The target is a RidA family protein from Streptomyces.

Target sequence: MTQKITRINPEHLHKTPGYHHITVVEAGRTAHLAGQCPLDRNGDLVGAGSLEKQIDQVVANAVTALAAVGAGPHHVVRSVIYVVSDQRELLAAAWRRLTESELGPAFTTASTLLGVAQLGFPGQLVEVDLTAALPD

Starting nanobody (numbered sequentially): QVQLQESGGGLVQSGGSLRLSCAASRNDDAFISMGWYRQAPGNQRELVASIFFAALTEYVDSVKGRFTISRDIAENTVYLQMNSLNPEDTAVYYCKGRRYDDVKLIDYWGKGTQVTVSS

Co-folded model of the target and the binder:
Amino acid sequence: MTQKITRINPEHLHKTPGYHHITVVEAGRTAHLAGQCPLDRNGDLVGAGSLEKQIDQVVANAVTALAAVGAGPHHVVRSVIYVVSDQRELLAAAWRRLTESELGPAFTTASTLLGVAQLGFPGQLVEVDLTAALPD
Amino acid sequence: QVQLQESGGGLVQSGGSLRLSCAASRNDDAFISMGWYRQAPGNQRELVASIFFAALTEYVDSVKGRFTISRDIAENTVYLQMNSLNPEDTAVYYCKGRRYDDVKLIDYWGKGTQVTVSS
């Protein structure tokens, strides 16, 4: 039995570009994913110098991690997106590529998009942190 | 029922300007992106400009520097300021809005507004 997920945008809060201000989840099992990084199976960076290629690898990794617990992008109830950039254009480009990817349904619930100075792996430009409400 | 309504089209002389508007209901959720496409007779519909969120813009080369896309997210409206118009800009201009409906990413289209640029 799938947990009920309710997306809420109160009238008096600003309109959002795909995500919702509030996501309410009924009690049940929750998967907390570690931040997904643009590394391959061997731990090597994929797409050095390319935000787009790194996003594509993060998407593939996130889908793989969700599948390992029987979940998909539509089970994601919270996301945080980190982009190494001080330029809003790159943040918007990341949001566009993520929302138009296979992982796109994940970004219809509560979400945060951040520009950061650095991420943990050398050359890393993007990281995506997900929480999913698991099906029974 | 999502409906996009274009306005601001018409007849203008070469070198002139027009401002197109496209609105959805203020009660509707905002779109992830909005854009303008155009179709001249005998041609396929082509992208003119798009705006993702309120910041990331894209333009077809033939309009760069002449057209500006913007949006008012609170009013659920997108605009296209068209300057230095020439006859090759003559087309029906369509508004597009993209958003998730449940878990599916859906494109919504307006009915179009005619822009005619005379010599």
């Amino acid at each position: 039995m799938t947990q009920k997920i309710t997306r809420i945008n109160p009238e008096h809060l600003h309109k959002t570009p795909g995500y919702h201000h509030i996501t309410v989840v009924e009690a049940g099992r929750t998967a907390h994913l570690a931040g997904q990084c643009p590394l391959d199976r061997n731990g090597d960076l994929v797409g050095a110098g390319s935000l787009e290629k790194q996003i594509d690898q993060v998407v593939a990794n996130a889908v793989t991690a969700l599948a390992a617990v029987g979940a998909g992008p539509h089970h994601v109830v919270r996301s945080v997106i980190y982009v190494v950039s001080d330029q809003r254009e790159l943040l918007a480009a990341a949001w566009r590529r993520l929302t138009e990817s296979e992982l796109g349904p994940a970004f219809t619930t509560a979400s945060t998009l951040l520009g950061v100075a650095q991420l943990g792996f050398p050359g890393q430009l993007v990281e995506v942190d997900l929480t999913a409400a698991l099906p029974d | 029922q999502v409906q996009l309504q274009e306005s601001g089209g018409g007849l203008v002389q070469s070198g002139g300007s027009l401002r197109l508007s496209c609105a959805a209901s203020r009660n509707d959720d905002a779109f992830i992106s909005m854009g303008w496409y155009r179709q001249a007779p005998g041609n396929q519909r082509e992208l003119v400009a798009s705006i993702f969120f309120a910041a990331l813009t894209e333009y077809v080369d033939s309009v760069k520097g002449r057209f500006t896309i913007s949006r008012d997210i609170a009013e659920n409206t997108v605009y296209l300021q068209m300057n230095s118009l020439n006859p090759e800009d003559t087309a029906v201009y369509y508004c597009k809005g993209r958003r998730y409906d449940d878990v599916k990413l859906i494109d919504y289209w307006g009915k179009g507004t005619q822009v005619t640029v005379s010599s």

All structures and changes in binding below were computed, not measured.

## Step 1: A30Y and D102Y

The binder's A30 (CDR1) lay against target K15, while D102 (CDR3) grazed target T108. The predicted verdict on this variant was an impaired binder. The tyrosines found no new partners, and CDR1 lost D28's backbone hydrogen bond to target K15 and I32's contact with target G18. Neither mutation could be blamed individually.

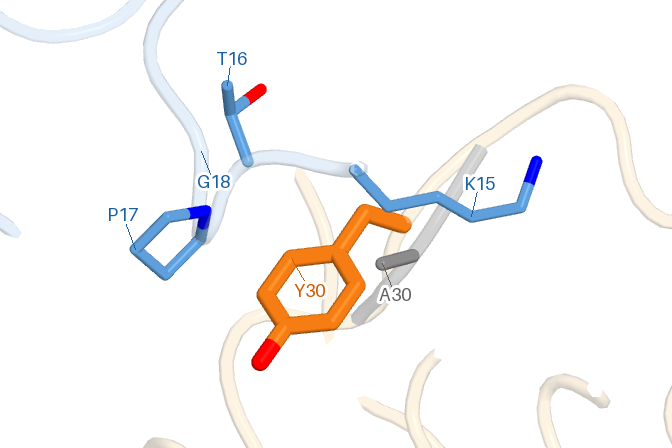
A30Y beside target K15 to G18, with the old side chain gray, the new one orange and target residues blue. In every panel, a dashed line is a polar contact in that particular model; the text goes by what most predictions agree on, which may be fewer bonds.

## Step 2: F31Y and L56K

F31 (CDR1) only brushed target P17, and L56 (CDR2) rested on target A93. Basically, the pair pushed predicted binding sharply downward. No reliable pose emerged. A lysine may have suited the small nonpolar A93 poorly, especially near target R96, but it was never tried alone.

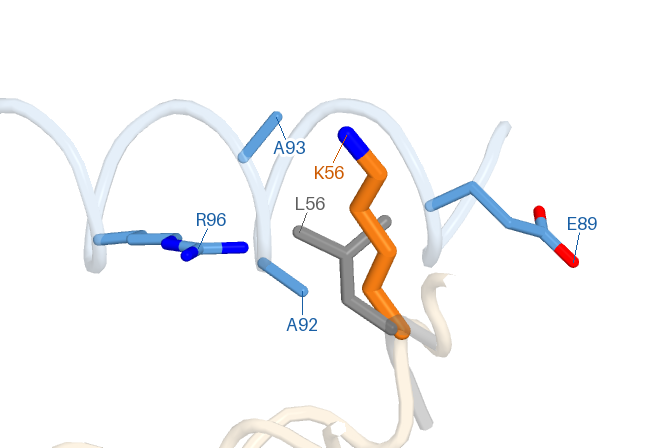
L56K, laid onto the earlier design's pose, with target E89, A92, A93 and R96.

## Step 3: Y100I

Y100 (CDR3) hydrogen-bonded to the backbone of target T99 and leaned on target G104, P105 and T108. The computed call was far worse. The binder could no longer be placed with confidence, plausibly because isoleucine offered neither the flat ring nor the hydroxyl.

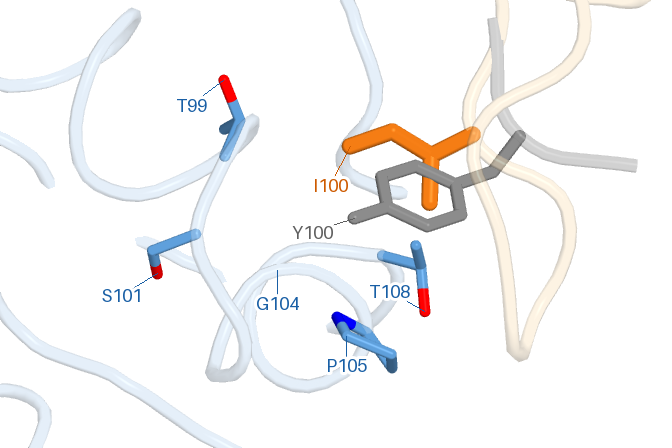
Y100I with target T99, G104, P105 and T108.

## Step 4: I32L

I32 (CDR1) sat against target P17 and G18. The leucine variant was predicted to be an improved binder and became the reference, the design to beat. L32 kept those contacts and also reached target T99. Moving the branch away from the backbone probably gave a better fit at the same size.

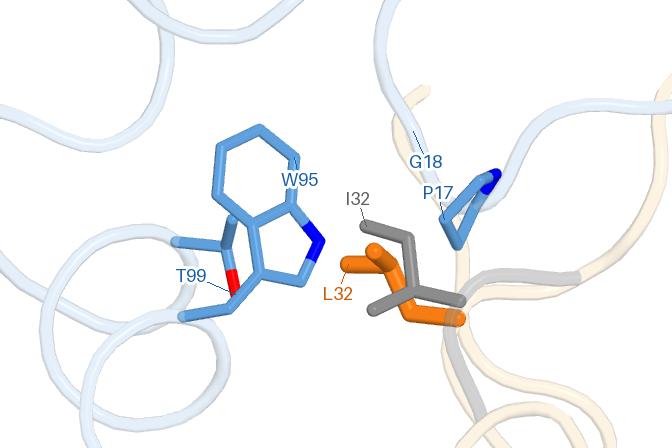
I32L with target P17, G18, W95 and T99.

## Step 5: Y100W

The binder's Y100 still held its hydrogen bond to target T99 and covered target G104, P105 and T108. Tryptophan drove modelled binding steeply down. It preserved that packing but not the hydrogen bond, and L32 slipped off target T99. A ring alone was apparently not enough.

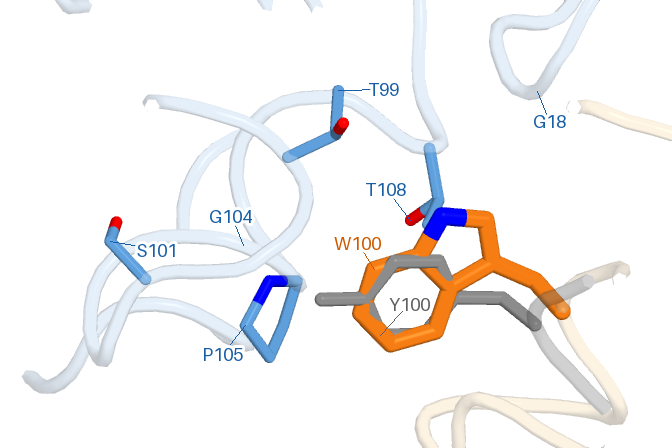
Y100W with target T99, G104, P105 and T108.

## Step 6: N27K

N27 (CDR1) made only glancing contact with target K15. The predicted call on N27K was worse. The new lysine found no stable partner, and target K15 lost its backbone hydrogen bonds with R26 and D28 and its packing with A30. Like charges may have pushed the loop away.

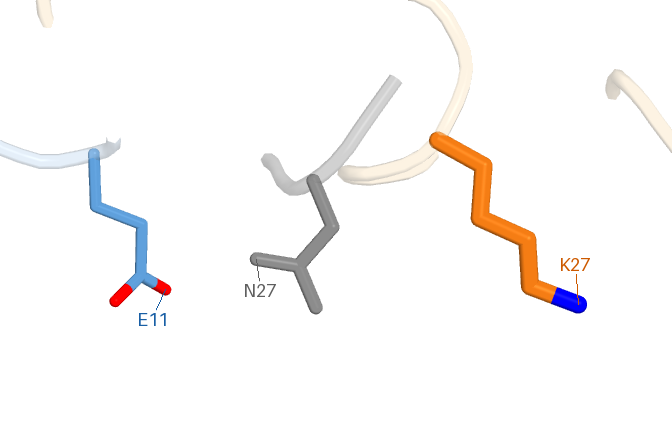
N27K with target E11.

## Step 7: F53M

F53 (CDR2) lay on target T16 and P17. This variant was predicted to be an equivalent binder, so the reference stood. Methionine kept target P17 and traded T16 for A92 and W95, seemingly an even exchange.

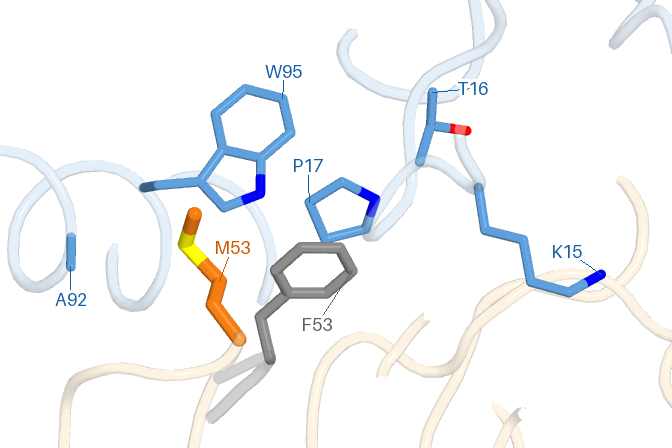
F53M with target T16, P17, A92 and W95.

## Step 8: F53W

The same F53, on target T16 and P17, next became tryptophan. This pushed predicted binding upward, and the variant became the reference. W53 retained those contacts and extended to target K15. Its broader ring likely covered more of this loop, including the lysine's nonpolar stem.

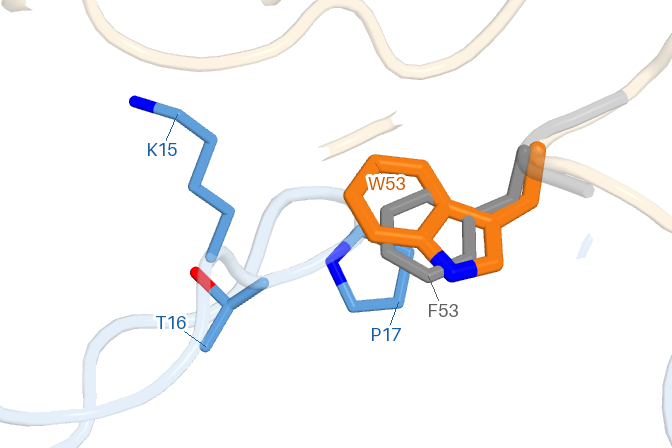
F53W with target K15, T16 and P17.

## Step 9: F52A

F52 (CDR2) nestled against W95 and R96 on a target helix. The computed call was far worse. Alanine scarcely reached R96. W53 shifted from target K15 and T16 toward A92 and L113, and framework I73 lost target K15. The phenyl ring probably both filled the helix surface and held its neighbours in position.

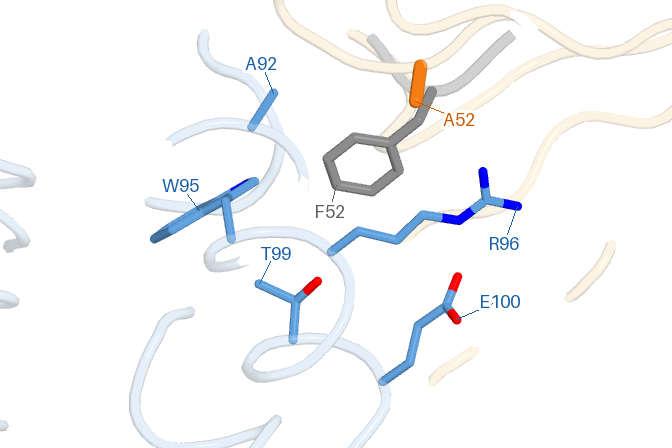
F52A with target A92, W95 and R96.

## Step 10: A55V

A55 (CDR2) just skimmed target A92. The predicted verdict was an equivalent binder, leaving the reference unchanged. Valine met target E89 and A92, and Y100 gained packing on target T99, but these additions were perhaps too modest to matter.

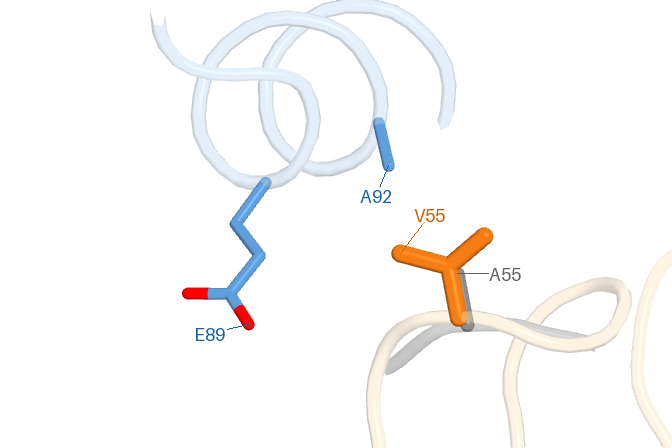
A55V with target E89 and A92.

## Step 11: L32E

In this reference, L32 touched target P17 and G18. Glutamate sent predicted binding a long way down. Yet it kept both contacts and added packing and a hydrogen bond with target T99, which Y100 also packed against. The contacts did not explain the drop; burying a charge without a countercharge was a plausible cost.

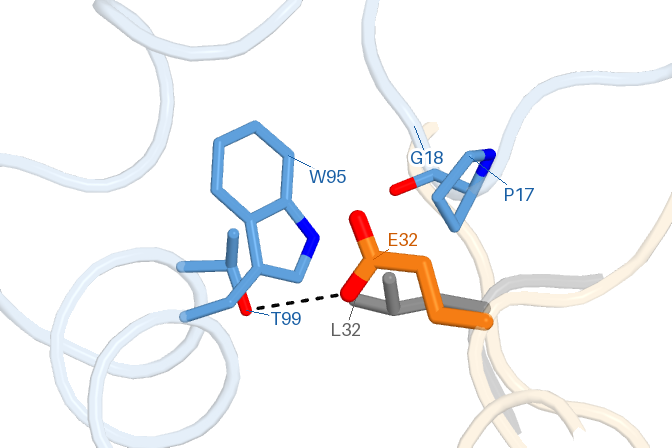
L32E with target P17, G18 and T99.

## Step 12: L32F

L32, still against target P17 and G18, was changed to phenylalanine. The modelled call was worse. The ring touched target P17 and T99 but lost G18. With the other variants here, this suggested a snug site that suited leucine's shape and lack of charge.

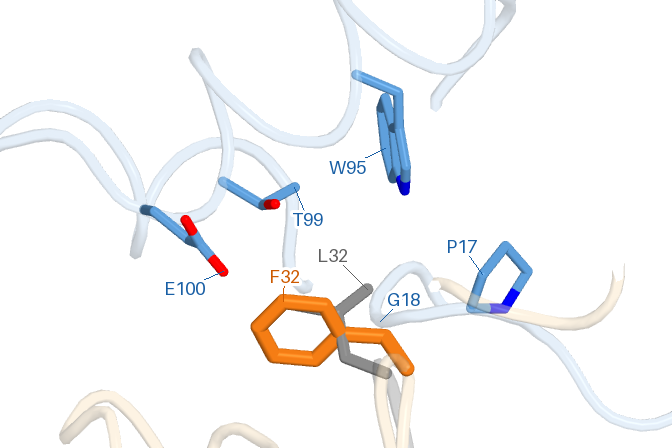
L32F with target P17, G18 and T99.

## Step 13: W53V and R98H

W53 spanned target K15, T16 and P17, and R98 (CDR3) formed a salt bridge with target E100. The double variant was predicted to be an impaired binder. Valine reached only P17, and histidine hardly met E100. L32 also lost target P17, and I73 lost target K15. Either shortened side chain could have been responsible.

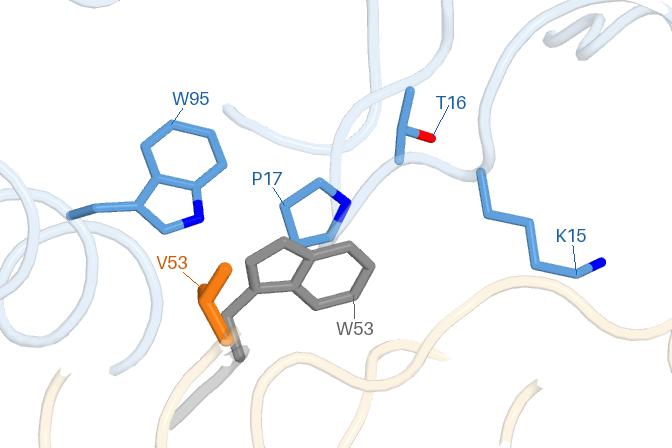
W53V with target K15, T16 and P17.

## Step 14: A54T and A55W

In CDR2, A54 had no lasting target contact and A55 only skimmed target A92. Together, the mutations moved predicted binding upward and were carried into the reference. T54 still had no steady partner, whereas W55 bridged target P17, A92 and W95, and N27 gained a hydrogen bond to target K15. Reaching from loop to helix, as valine had not, made tryptophan the likelier contributor, though it was never isolated.

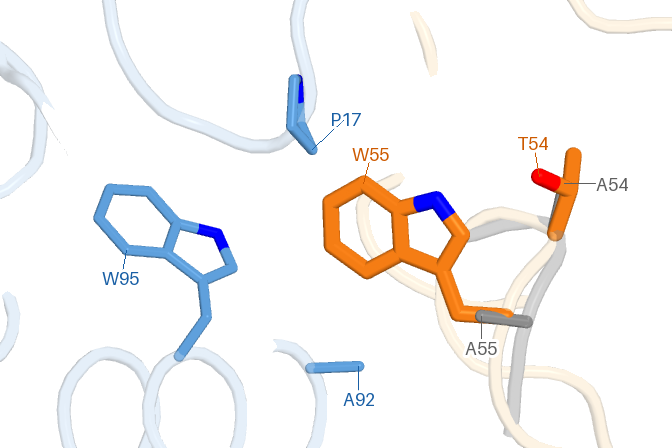
A55W and A54T with target P17, A92 and W95.

## Step 15: N27D and D102L

By now, N27 hydrogen-bonded to target K15, and D102 formed a salt bridge with target R7. The predicted call on the pair was worse. D27 held no steady contact despite its charge complementing K15, L102 merely brushed target R7 and T108, and W55 lost target W95. Either polar loss might have mattered.

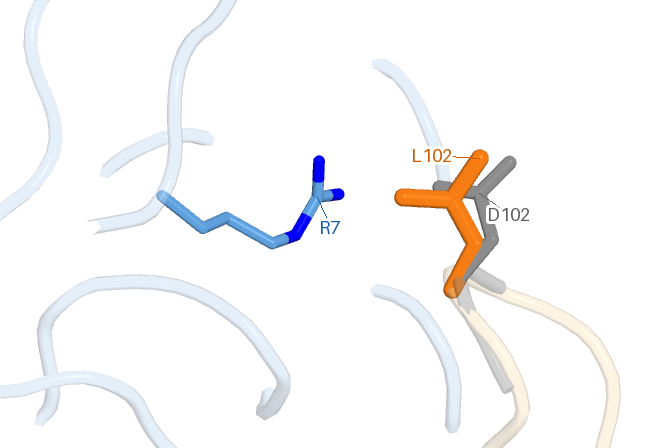
D102L with target R7.

## Step 16: D28V and D102I

D28 (CDR1) made a backbone hydrogen bond to target K15, and D102 paired with target R7. The computed verdict was a severely impaired binder. Both replacements only grazed the target. D29 gained hydrogen bonds to target N9 and H20, while W55 left target P17 and W95 for R88. This suggested a shifted pose, with the blame unresolved between the mutations.

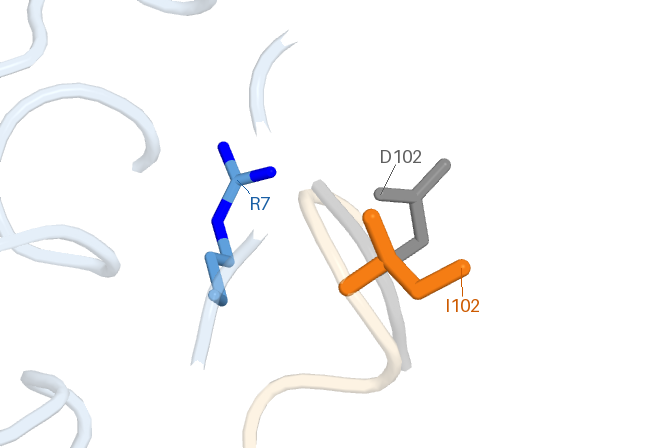
D102I with target R7.

## Step 17: Y100L

Y100 remained hydrogen-bonded to target T99 and seated on target G104, P105 and T108. Leucine pushed predicted binding downward, though less than the earlier replacements had. It touched target T99, G104 and T108 but lost the hydrogen bond and P105. D102 gained packing on target R7, but V103 left target H74 and P105, and N27 lost a hydrogen bond to target K15. Tyrosine's ring and hydroxyl seemed to work together.

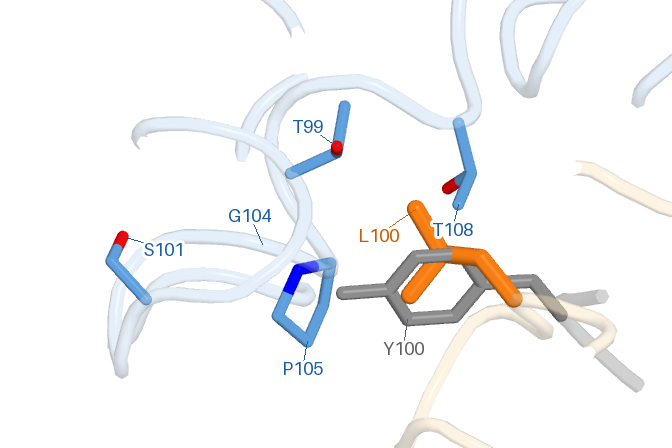
Y100L with target T99, G104, P105 and T108.

## Step 18: R98N

The binder's R98 was salt-bridged to target E100. The predicted call was far worse. Asparagine, short and neutral, held no contact. The salt bridge from E58 to target R96 and D28's backbone bond to target K15 also vanished, so the arginine probably steadied the wider interface.

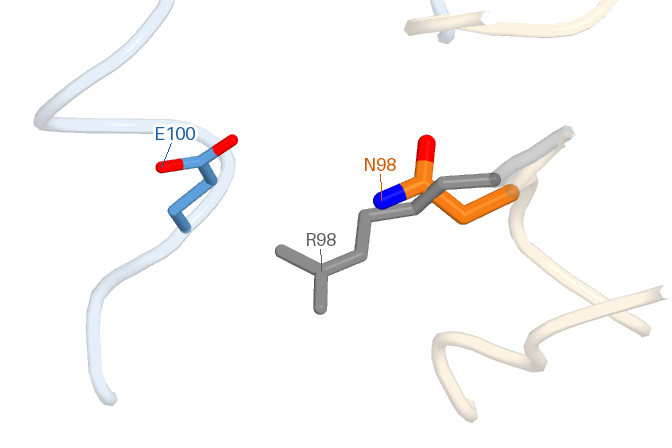
R98N with target E100.

## The resulting design

The best design came from step 14 and carried I32L, F53W, A54T and A55W. It was predicted to bind far better than the start, with a confidently modelled interface.

Final sequence: QVQLQESGGGLVQSGGSLRLSCAASRNDDAFLSMGWYRQAPGNQRELVASIFWTWLTEYVDSVKGRFTISRDIAENTVYLQMNSLNPEDTAVYYCKGRRYDDVKLIDYWGKGTQVTVSS

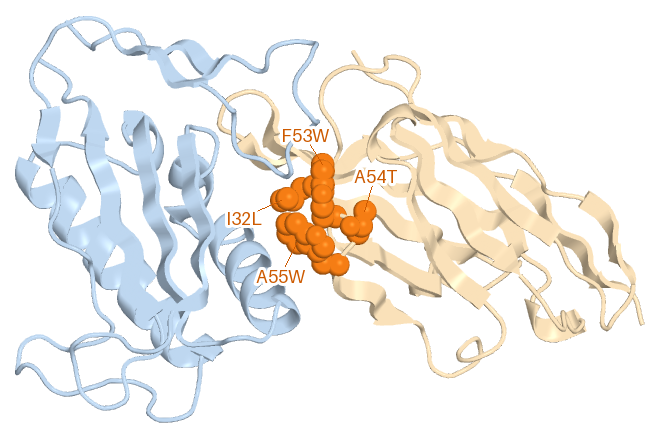
The final complex, with the target pale blue, the binder pale orange and side chains differing from the start as orange spheres.

## What this target wants

The predictions favored aromatic coverage of the target's K15 to G18 loop and the helix bearing A92, W95 and R96. On the binder, that meant phenylalanine at 52, tryptophan at 53 and probably tryptophan at 55. Position 32, beside target P17, did best with leucine, and position 100 with a tyrosine able to hydrogen-bond to the backbone of target T99.

Among the charge pairs, binder R98 with target E100 had the clearest support. Binder E58 with target R96 was never tested directly, and binder D102 with target R7 was changed only alongside other mutations. The favored design also kept N27 and D28 hydrogen-bonded to target K15.

The predictions argued against lysine at binder position 27, glutamate or phenylalanine at 32, shrinking F52 or R98, and replacing Y100. Extra contacts alone were no guarantee, least of all when they appeared to bury an unpaired charge.